Researcher: The target is a GGDEF domain-containing protein from Alteromonas: MVLEMSLLSISLAFNYKQVQQARLSAERDARLDPLTSLYNRRAFEDLVYPIWELGKRSNKHMSVLLIDLDWLKRINDKFGHDMGDKVLQNVAKEIKGQVRGSDITFRWGGEEFLVFLPNTRANYAKQIAENLRLHLFSHDINKLVRVTVSIGVSGSYPGEDDLNVLIKEADQALYLAKAQGRNKVVLWNERKE

The starting design is an 89-residue minibinder: MKSLSERIDELLDELLETAIKYAKEYLESGSSSPEAKELLREIQELANLIVETAEEGDVSEEELEELEAIRADAQSLGARYRERERRRQ

Predicted starting complex, target first:
Amino acid sequence: MVLEMSLLSISLAFNYKQVQQARLSAERDARLDPLTSLYNRRAFEDLVYPIWELGKRSNKHMSVLLIDLDWLKRINDKFGHDMGDKVLQNVAKEIKGQVRGSDITFRWGGEEFLVFLPNTRANYAKQIAENLRLHLFSHDINKLVRVTVSIGVSGSYPGEDDLNVLIKEADQALYLAKAQGRNKVVLWNERKE
Amino acid sequence: MKSLSERIDELLDELLETAIKYAKEYLESGSSSPEAKELLREIQELANLIVETAEEGDVSEEELEELEAIRADAQSLGARYRERERRRQ
Repeated sequence: MVLEMSLLSISLAFNYKQVQQARLSAERDARLDPLTSLYNRRAFEDLVYPIWELGKRSNKHMSVLLIDLDWLKRINDKFGHDMGDKVLQNVAKEIKGQVRGSDITFRWGGEEFLVFLPNTRANYAKQIAENLRLHLFSHDINKLVRVTVSIGVSGSYPGEDDLNVLIKEADQALYLAKAQGRNKVVLWNERKE
Repeated sequence: MKSLSERIDELLDELLETAIKYAKEYLESGSSSPEAKELLREIQELANLIVETAEEGDVSEEELEELEAIRADAQSLGARYRERERRRQ
């Protein structure tokens, strides 16, 4: 009787621990994009808002890159979706190679990536974006497929901006980059005169 | 020598950088992770050092109040990440 009660208690504790570990693992996997292993868009909500608020209160410049692959549909149509997936994986790898450890990269949509650049002024964020764009433009993936990116850049003034506004501005800049011929970086607040 | 303002600014940079490391560790491993707990201790130490550095210097009462608010925010990061997780259910 005492031994049976002890074994049951140990078994119950072990089962509870196993359920908690499985739940934590499932929650972690729900925050990752399975193709690229980047954080997904849902993870942005969890990860960035408290950091944004701390950085804003600390009067730090923070910037966003919104990156879209040019003509991915053409690659899929010509080479199949497996090649399009390899292109996405390669671009994700190249983005991670161009940013710092404190920068956070997200798969934002099917062919879009977002990079959150804490403590980074807008002009420096534009330089990072240009380096990435030029790196991708200079090399074919698997010597078969060239991909370029269009990038919208936005930056906050310390203590004044809303994160959602910053993302919206990057999206508007991205739209301009595409409209101006793609394979281009646009920093929001640049005016065409 | 670095000015007081420059020293505080550098400490705020380090605080933000450490908070980002914590956020990533929390998402990957949860609040029980030894690494997450150590990062939270580092955040608390940095936040205290910022306020202590300002108290030793000649900062305005208003600036000190702002730095104390930053310390409170930094010290609450663990609770903030748990709360955001709950709200997304």

How does it sit?

Modeller: All structures and effects on binding here are computed predictions, not measurements. The binder's first helix lays Leu15, Leu16, Ile20, Ala23 and Leu27 across a hydrophobic patch that includes target Leu47, Ile51, Leu54 and Ile104. Its third helix covers target Pro50 and Arg57. Salt bridges join binder Asp9 and Asp13 to target Lys60, and binder Asp73 to target Arg57. This design is our first baseline.

Researcher: Does the binder mutation p.Leu77Ala raise, lower or preserve binding?

Modeller: It lowers predicted binding sharply. Leucine rests against target Pro50, whereas alanine makes no lasting contact and probably leaves a gap. New contacts elsewhere, including a salt bridge from binder Glu66 to target Arg57, do not compensate.

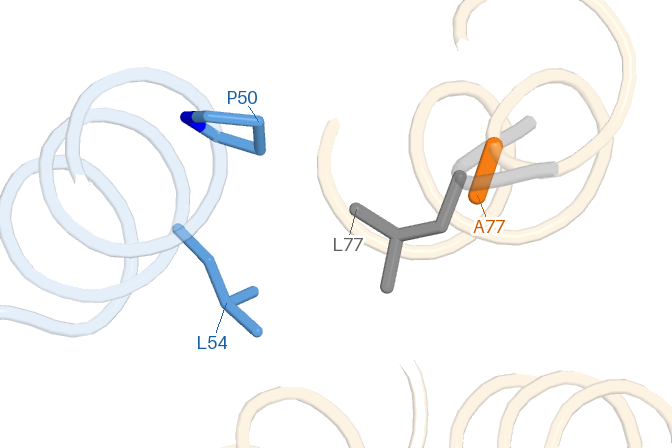
The p.Leu77Ala site, with the old side chain gray, the new one orange, and target Pro50 and Leu54 blue. Dashes in these pictures mark polar contacts in a single prediction; the text goes by what most predictions agree on, which may be fewer bonds.

Researcher: If the binder carried p.Arg80Pro, would binding get stronger?

Modeller: No, it is predicted to weaken greatly. Arginine only grazes target Glu53, yet the mutant cannot be placed reliably. Proline lacks a backbone amide hydrogen and probably disrupts the third helix.

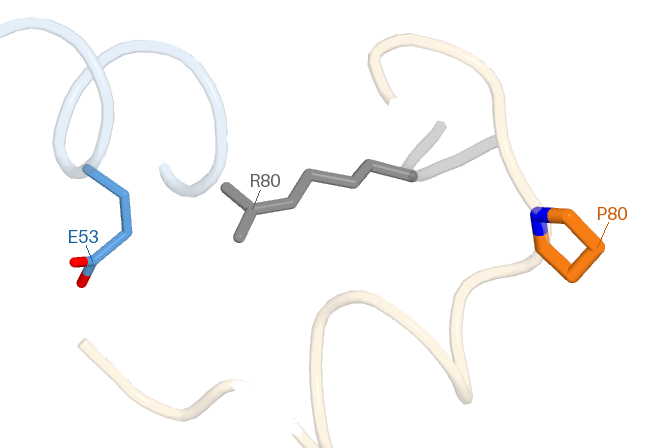
The p.Arg80Pro mutant laid onto the baseline pose, beside target Glu53.

Researcher: How does p.Arg88Glu compare with the baseline?

Modeller: Its predicted affinity falls short. Arginine forms a salt bridge with target Asp46. Glutamate instead brings negative charge near target Glu45 and Asp46, which likely repel it.

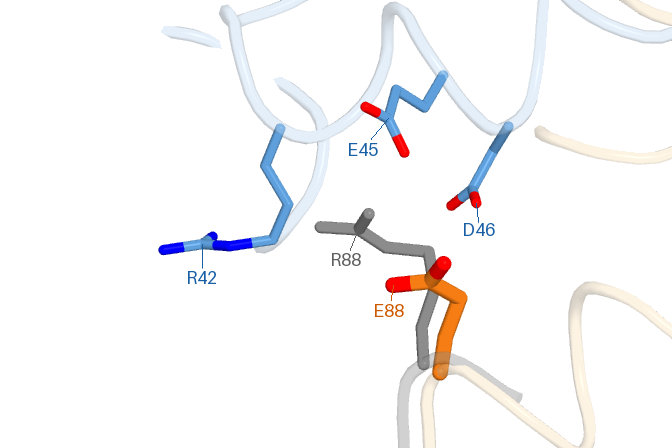
The p.Arg88Glu site with target Arg42, Glu45 and Asp46.

Researcher: Does p.Glu28Ala reduce affinity?

Modeller: Yes, modelled affinity drops. Glutamate hydrogen-bonds to target Tyr39, while alanine merely brushes target Arg28. That polar link appears to help secure the first helix.

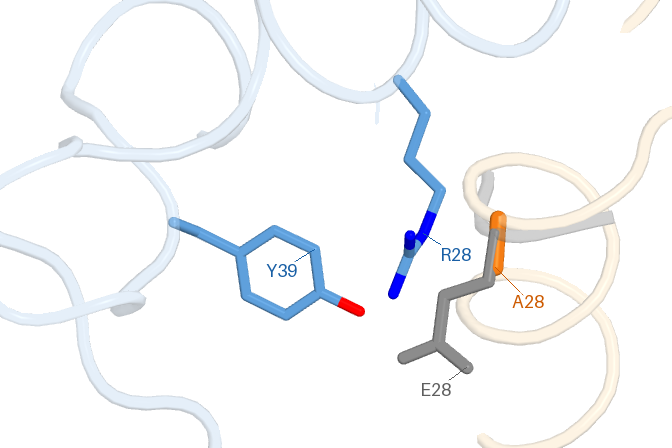
The p.Glu28Ala site with target Arg28 and Tyr39.

Researcher: Is p.Arg88Tyr neutral for binding?

Modeller: Yes, it is predicted to be about neutral, and the baseline keeps arginine. Tyrosine finds no steady partner. Losing the salt bridge to target Asp46 may be offset by removing a positive charge near target Arg42.

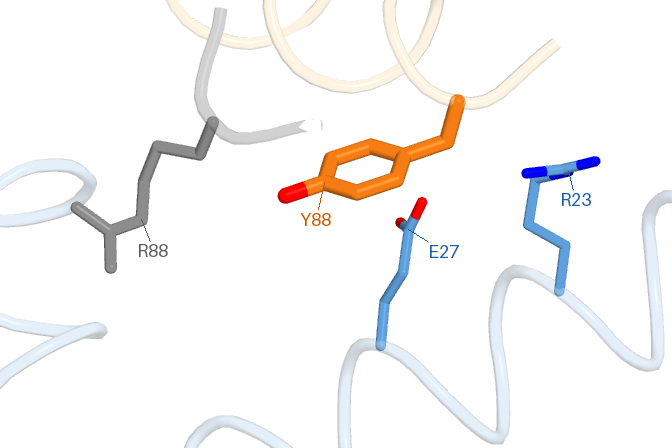
The p.Arg88Tyr site, with the old binder laid onto the new pose, and target Arg23 and Glu27.

Researcher: Does p.Leu16Phe make this a better binder?

Modeller: No, a worse one is predicted. Leucine fits against target Leu54, Gly55 and Lys60. The ring reaches target Ile51, Met62, Pro118 and Asn119 but leaves Leu54, and binder Leu15 and Ile20 lose packing too. Its bulk may lift these neighbours away.

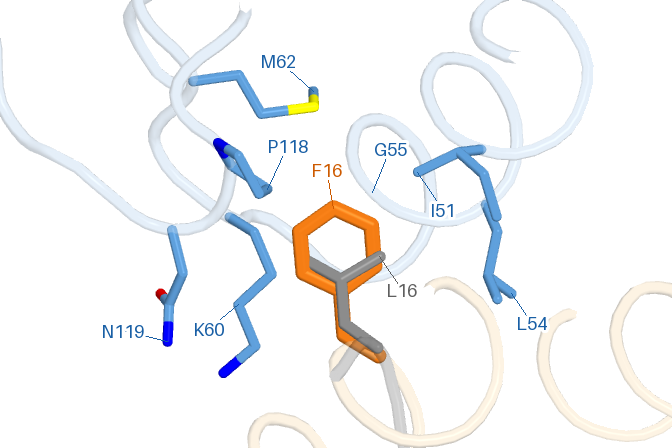
The p.Leu16Phe site with target Ile51, Leu54, Lys60, Met62 and Pro118.

Researcher: Does p.Leu12Ala raise binding, lower it or leave it alone?

Modeller: It lowers computed binding. Both side chains only skim target Ser58 and Lys60, so direct contacts do not explain it. Binder Leu16 does lose contact with target Leu54, suggesting that Leu12 supports its neighbour.

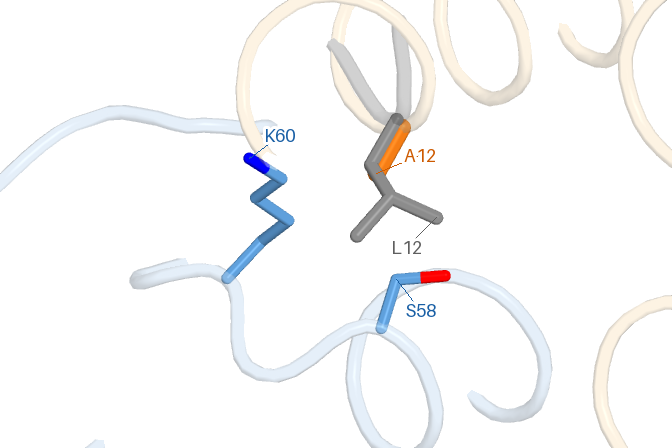
The p.Leu12Ala site with target Ser58 and Lys60.

Researcher: Would binding strengthen with p.Arg84Phe?

Modeller: No, it is expected to weaken. Arginine hydrogen-bonds to the backbone of target Glu45 and lies against target Tyr49 and Pro50. Phenylalanine cannot donate that bond and rests on target Asp46 instead, probably a poor partner for a nonpolar ring.

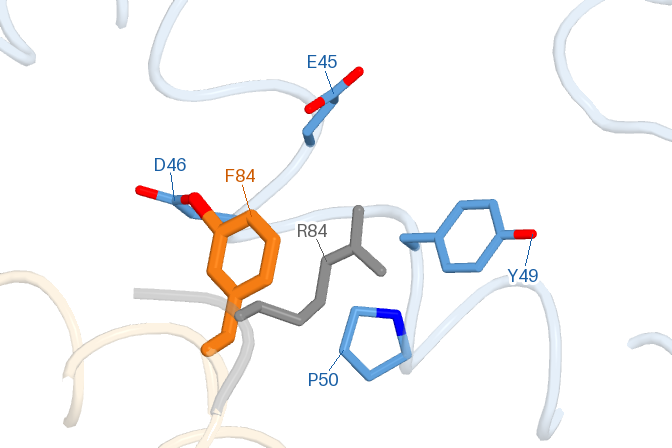
The p.Arg84Phe site with target Glu45, Asp46, Tyr49 and Pro50.

Researcher: How does the p.Ala23Met mutant measure up to the baseline?

Modeller: It falls far short in predicted affinity. Alanine nestles against target Leu47 and Ile51, methionine against Leu47 and Ile104. The pose shifts, and binder Leu27 loses its backbone hydrogen bond to target Arg31. There seems to be too little room for a long side chain.

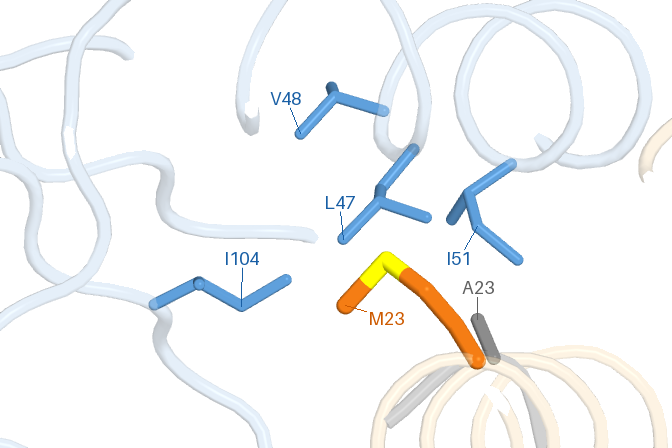
The p.Ala23Met site with target Leu47, Val48, Ile51 and Ile104.

Researcher: Does p.Leu16Lys reduce affinity?

Modeller: Yes, the predicted loss is large. Leucine's packing against target Leu54, Gly55 and Lys60 gives way to a complex with no dependable arrangement. Burying a positive charge there, beside a target lysine, is probably costly.

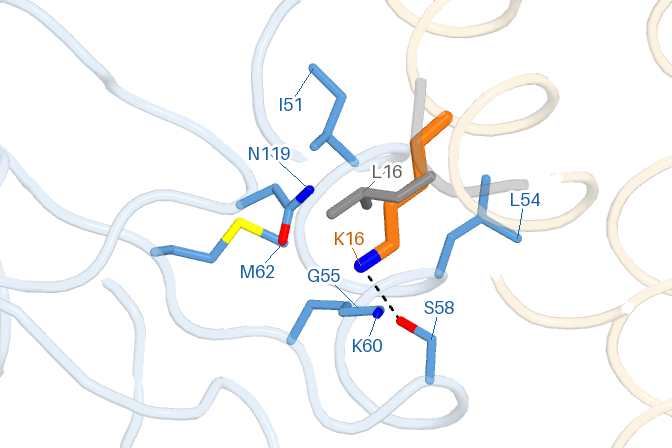
The p.Leu16Lys site with target Ile51, Leu54, Gly55 and Lys60.

Researcher: Is p.Ala19Leu a neutral mutation?

Modeller: No, it is predicted to be strongly detrimental. Alanine scarcely reaches target Ile51 and Leu54, and leucine packs against both. However, binder Leu16 loses target Gly55, binder Ala23 loses target Ile51, and binder Leu27 loses its hydrogen bond to target Arg31. Leucine may act as a wedge.

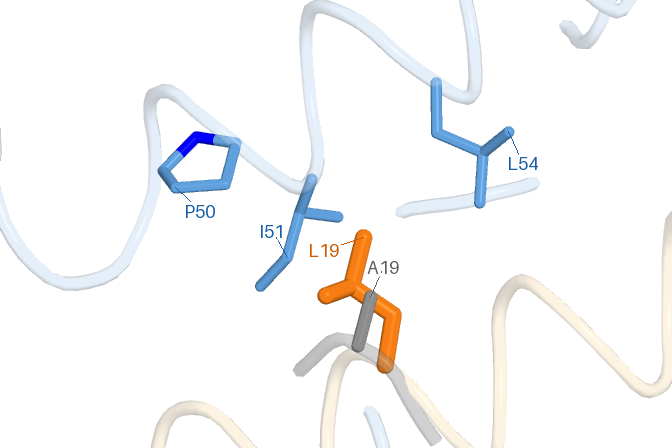
The p.Ala19Leu site with target Pro50, Ile51 and Leu54.

Researcher: Does p.Ile20Val make a better binder?

Modeller: Yes, in the predictions it does, and it becomes the baseline. Valine keeps isoleucine's contacts with target Ile51, Ser102, Ile104 and Pro118, so these do not explain the gain. Being one carbon smaller may let it fit more easily.

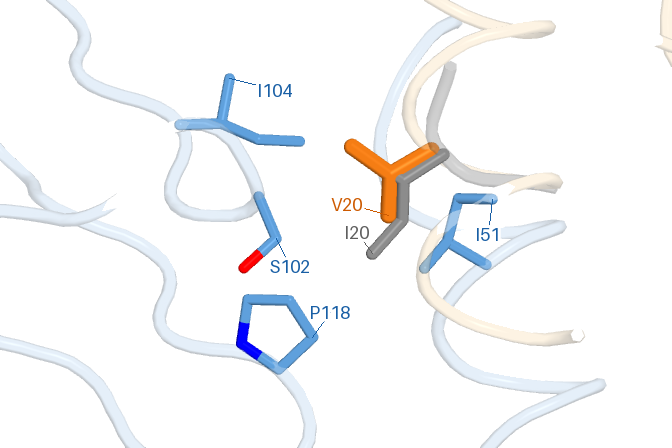
The p.Ile20Val site with target Ile51, Ser102, Ile104 and Pro118.

Researcher: Does adding p.Ile70Val raise, lower or preserve binding?

Modeller: It raises predicted binding, so the baseline now carries both valines. Isoleucine touches target Arg57 and Ser58, while valine keeps only Arg57. Relief of crowding is possible, though the contacts leave the cause unclear.

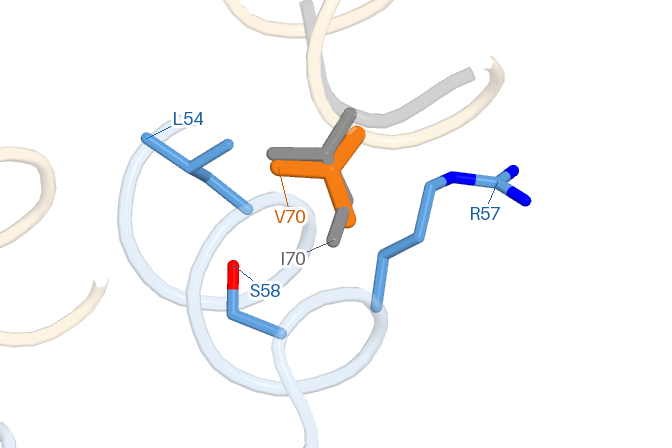
The p.Ile70Val site with target Leu54, Arg57 and Ser58.

Researcher: If the binder also carried p.Ala19Tyr, would it bind more strongly?

Modeller: No, modelled binding weakens. Tyrosine covers target Pro50, Ile51 and Leu54, where alanine makes little contact. But binder Ala23 loses target Ile51, and binder Tyr81 moves its hydrogen bond from the backbone of target Leu47 to that of Asp46. Again, bulk seems to displace neighbours.

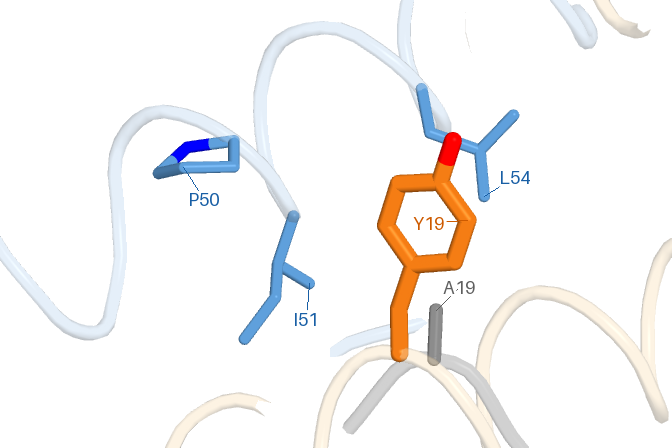
The p.Ala19Tyr site with target Pro50, Ile51 and Leu54.

Researcher: How does p.Leu15Ile compare with the baseline?

Modeller: Its computed affinity falls far below it. Leucine leans on target Leu54, while the mutant has no trustworthy pose. The two residues are isomers, so shape is the likely cause: branching next to the backbone may spoil the helix or its packing.

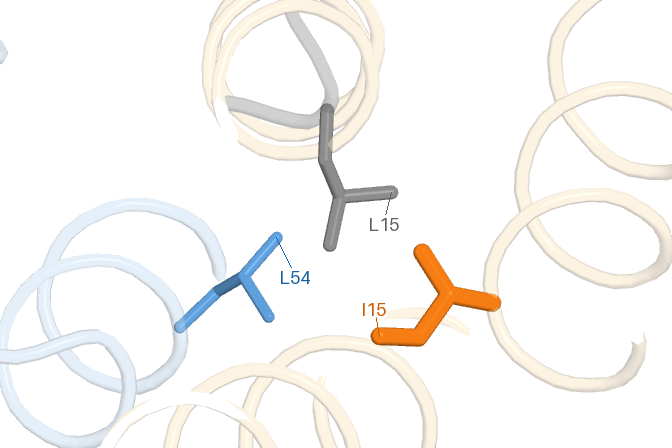
The p.Leu15Ile mutant laid onto the baseline pose, beside target Leu54.

Researcher: Does p.Ala19Met reduce affinity?

Modeller: Yes, predicted affinity drops steeply. Unlike alanine, methionine presses against target Pro50 and Leu54, but binder Ala23 again loses target Ile51, and binder Leu27 its hydrogen bond to target Arg31. Even a flexible side chain appears too large.

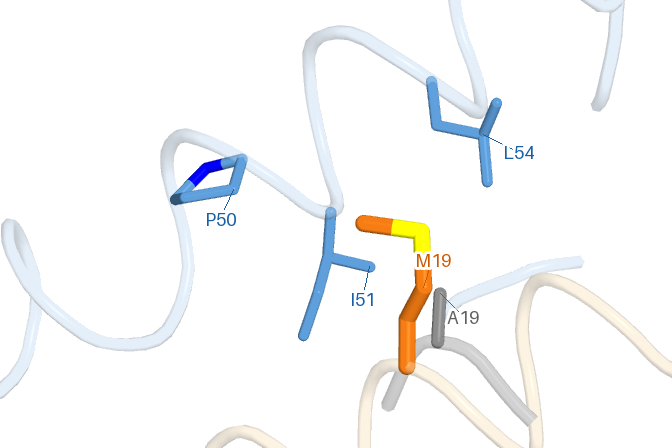
The p.Ala19Met site with target Pro50, Ile51 and Leu54.

Researcher: Is p.Leu77Phe neutral for binding?

Modeller: Yes, predicted binding is about the same, so leucine stays. In this baseline it only grazes target Pro50, whereas phenylalanine meets target Pro50, Ile51 and Leu54. Given the alanine result, the position seems to need hydrophobic bulk, with leucine supplying enough.

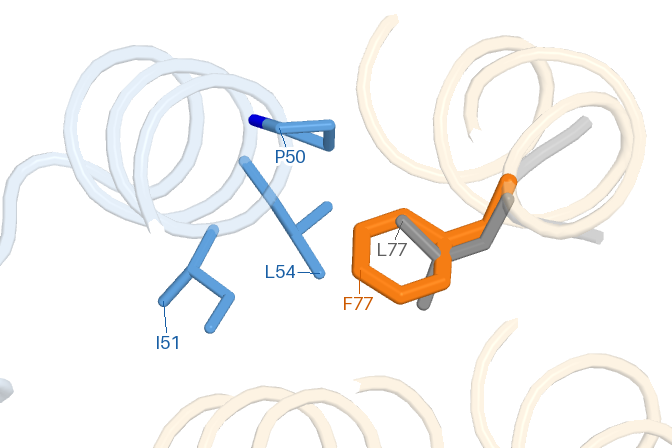
The p.Leu77Phe site with target Pro50, Ile51 and Leu54.

Researcher: Which design is best overall?

Modeller: The p.Ile20Val+p.Ile70Val mutant, which has a confidently modelled interface and is predicted to bind far better than the start: MKSLSERIDELLDELLETAVKYAKEYLESGSSSPEAKELLREIQELANLIVETAEEGDVSEEELEELEAVRADAQSLGARYRERERRRQ

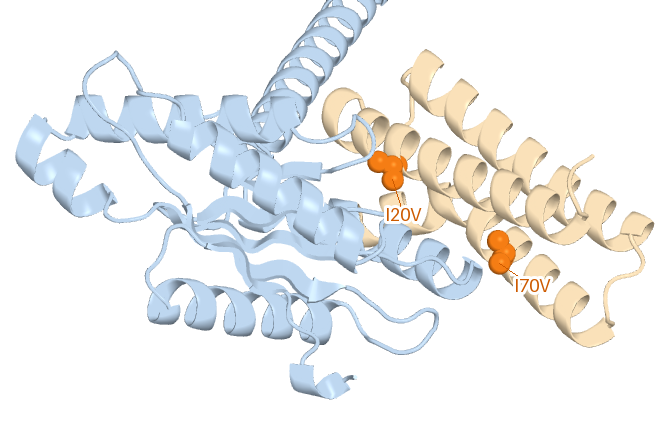
The whole final complex, with the target pale blue, the binder pale orange, and binder Val20 and Val70 as orange spheres.

Researcher: What does this target want from a binder?

Modeller: The predictions favor a closely fitted hydrophobic face over target Leu47, Pro50, Ile51 and Leu54. On the binder, that means leucine at 12, 15 and 16, alanine at 19 and 23, valine at 20 and 70, and leucine or phenylalanine at 77.

Around that face, they favor hydrogen bonds from binder Glu28 to target Tyr39 and from binder Arg84 to the backbone of target Glu45. Binder Asp9, Asp13 and Asp73 keep their salt bridges to target Lys60 and Arg57, though no mutant tests them. Binder position 88 accepts arginine or tyrosine.

They disfavor binders with glutamate at 88, lysine or phenylalanine at 16, isoleucine at 15, proline at 80, or bulk at 19 and 23. On this surface, a larger side chain often gains contacts at its neighbours' expense.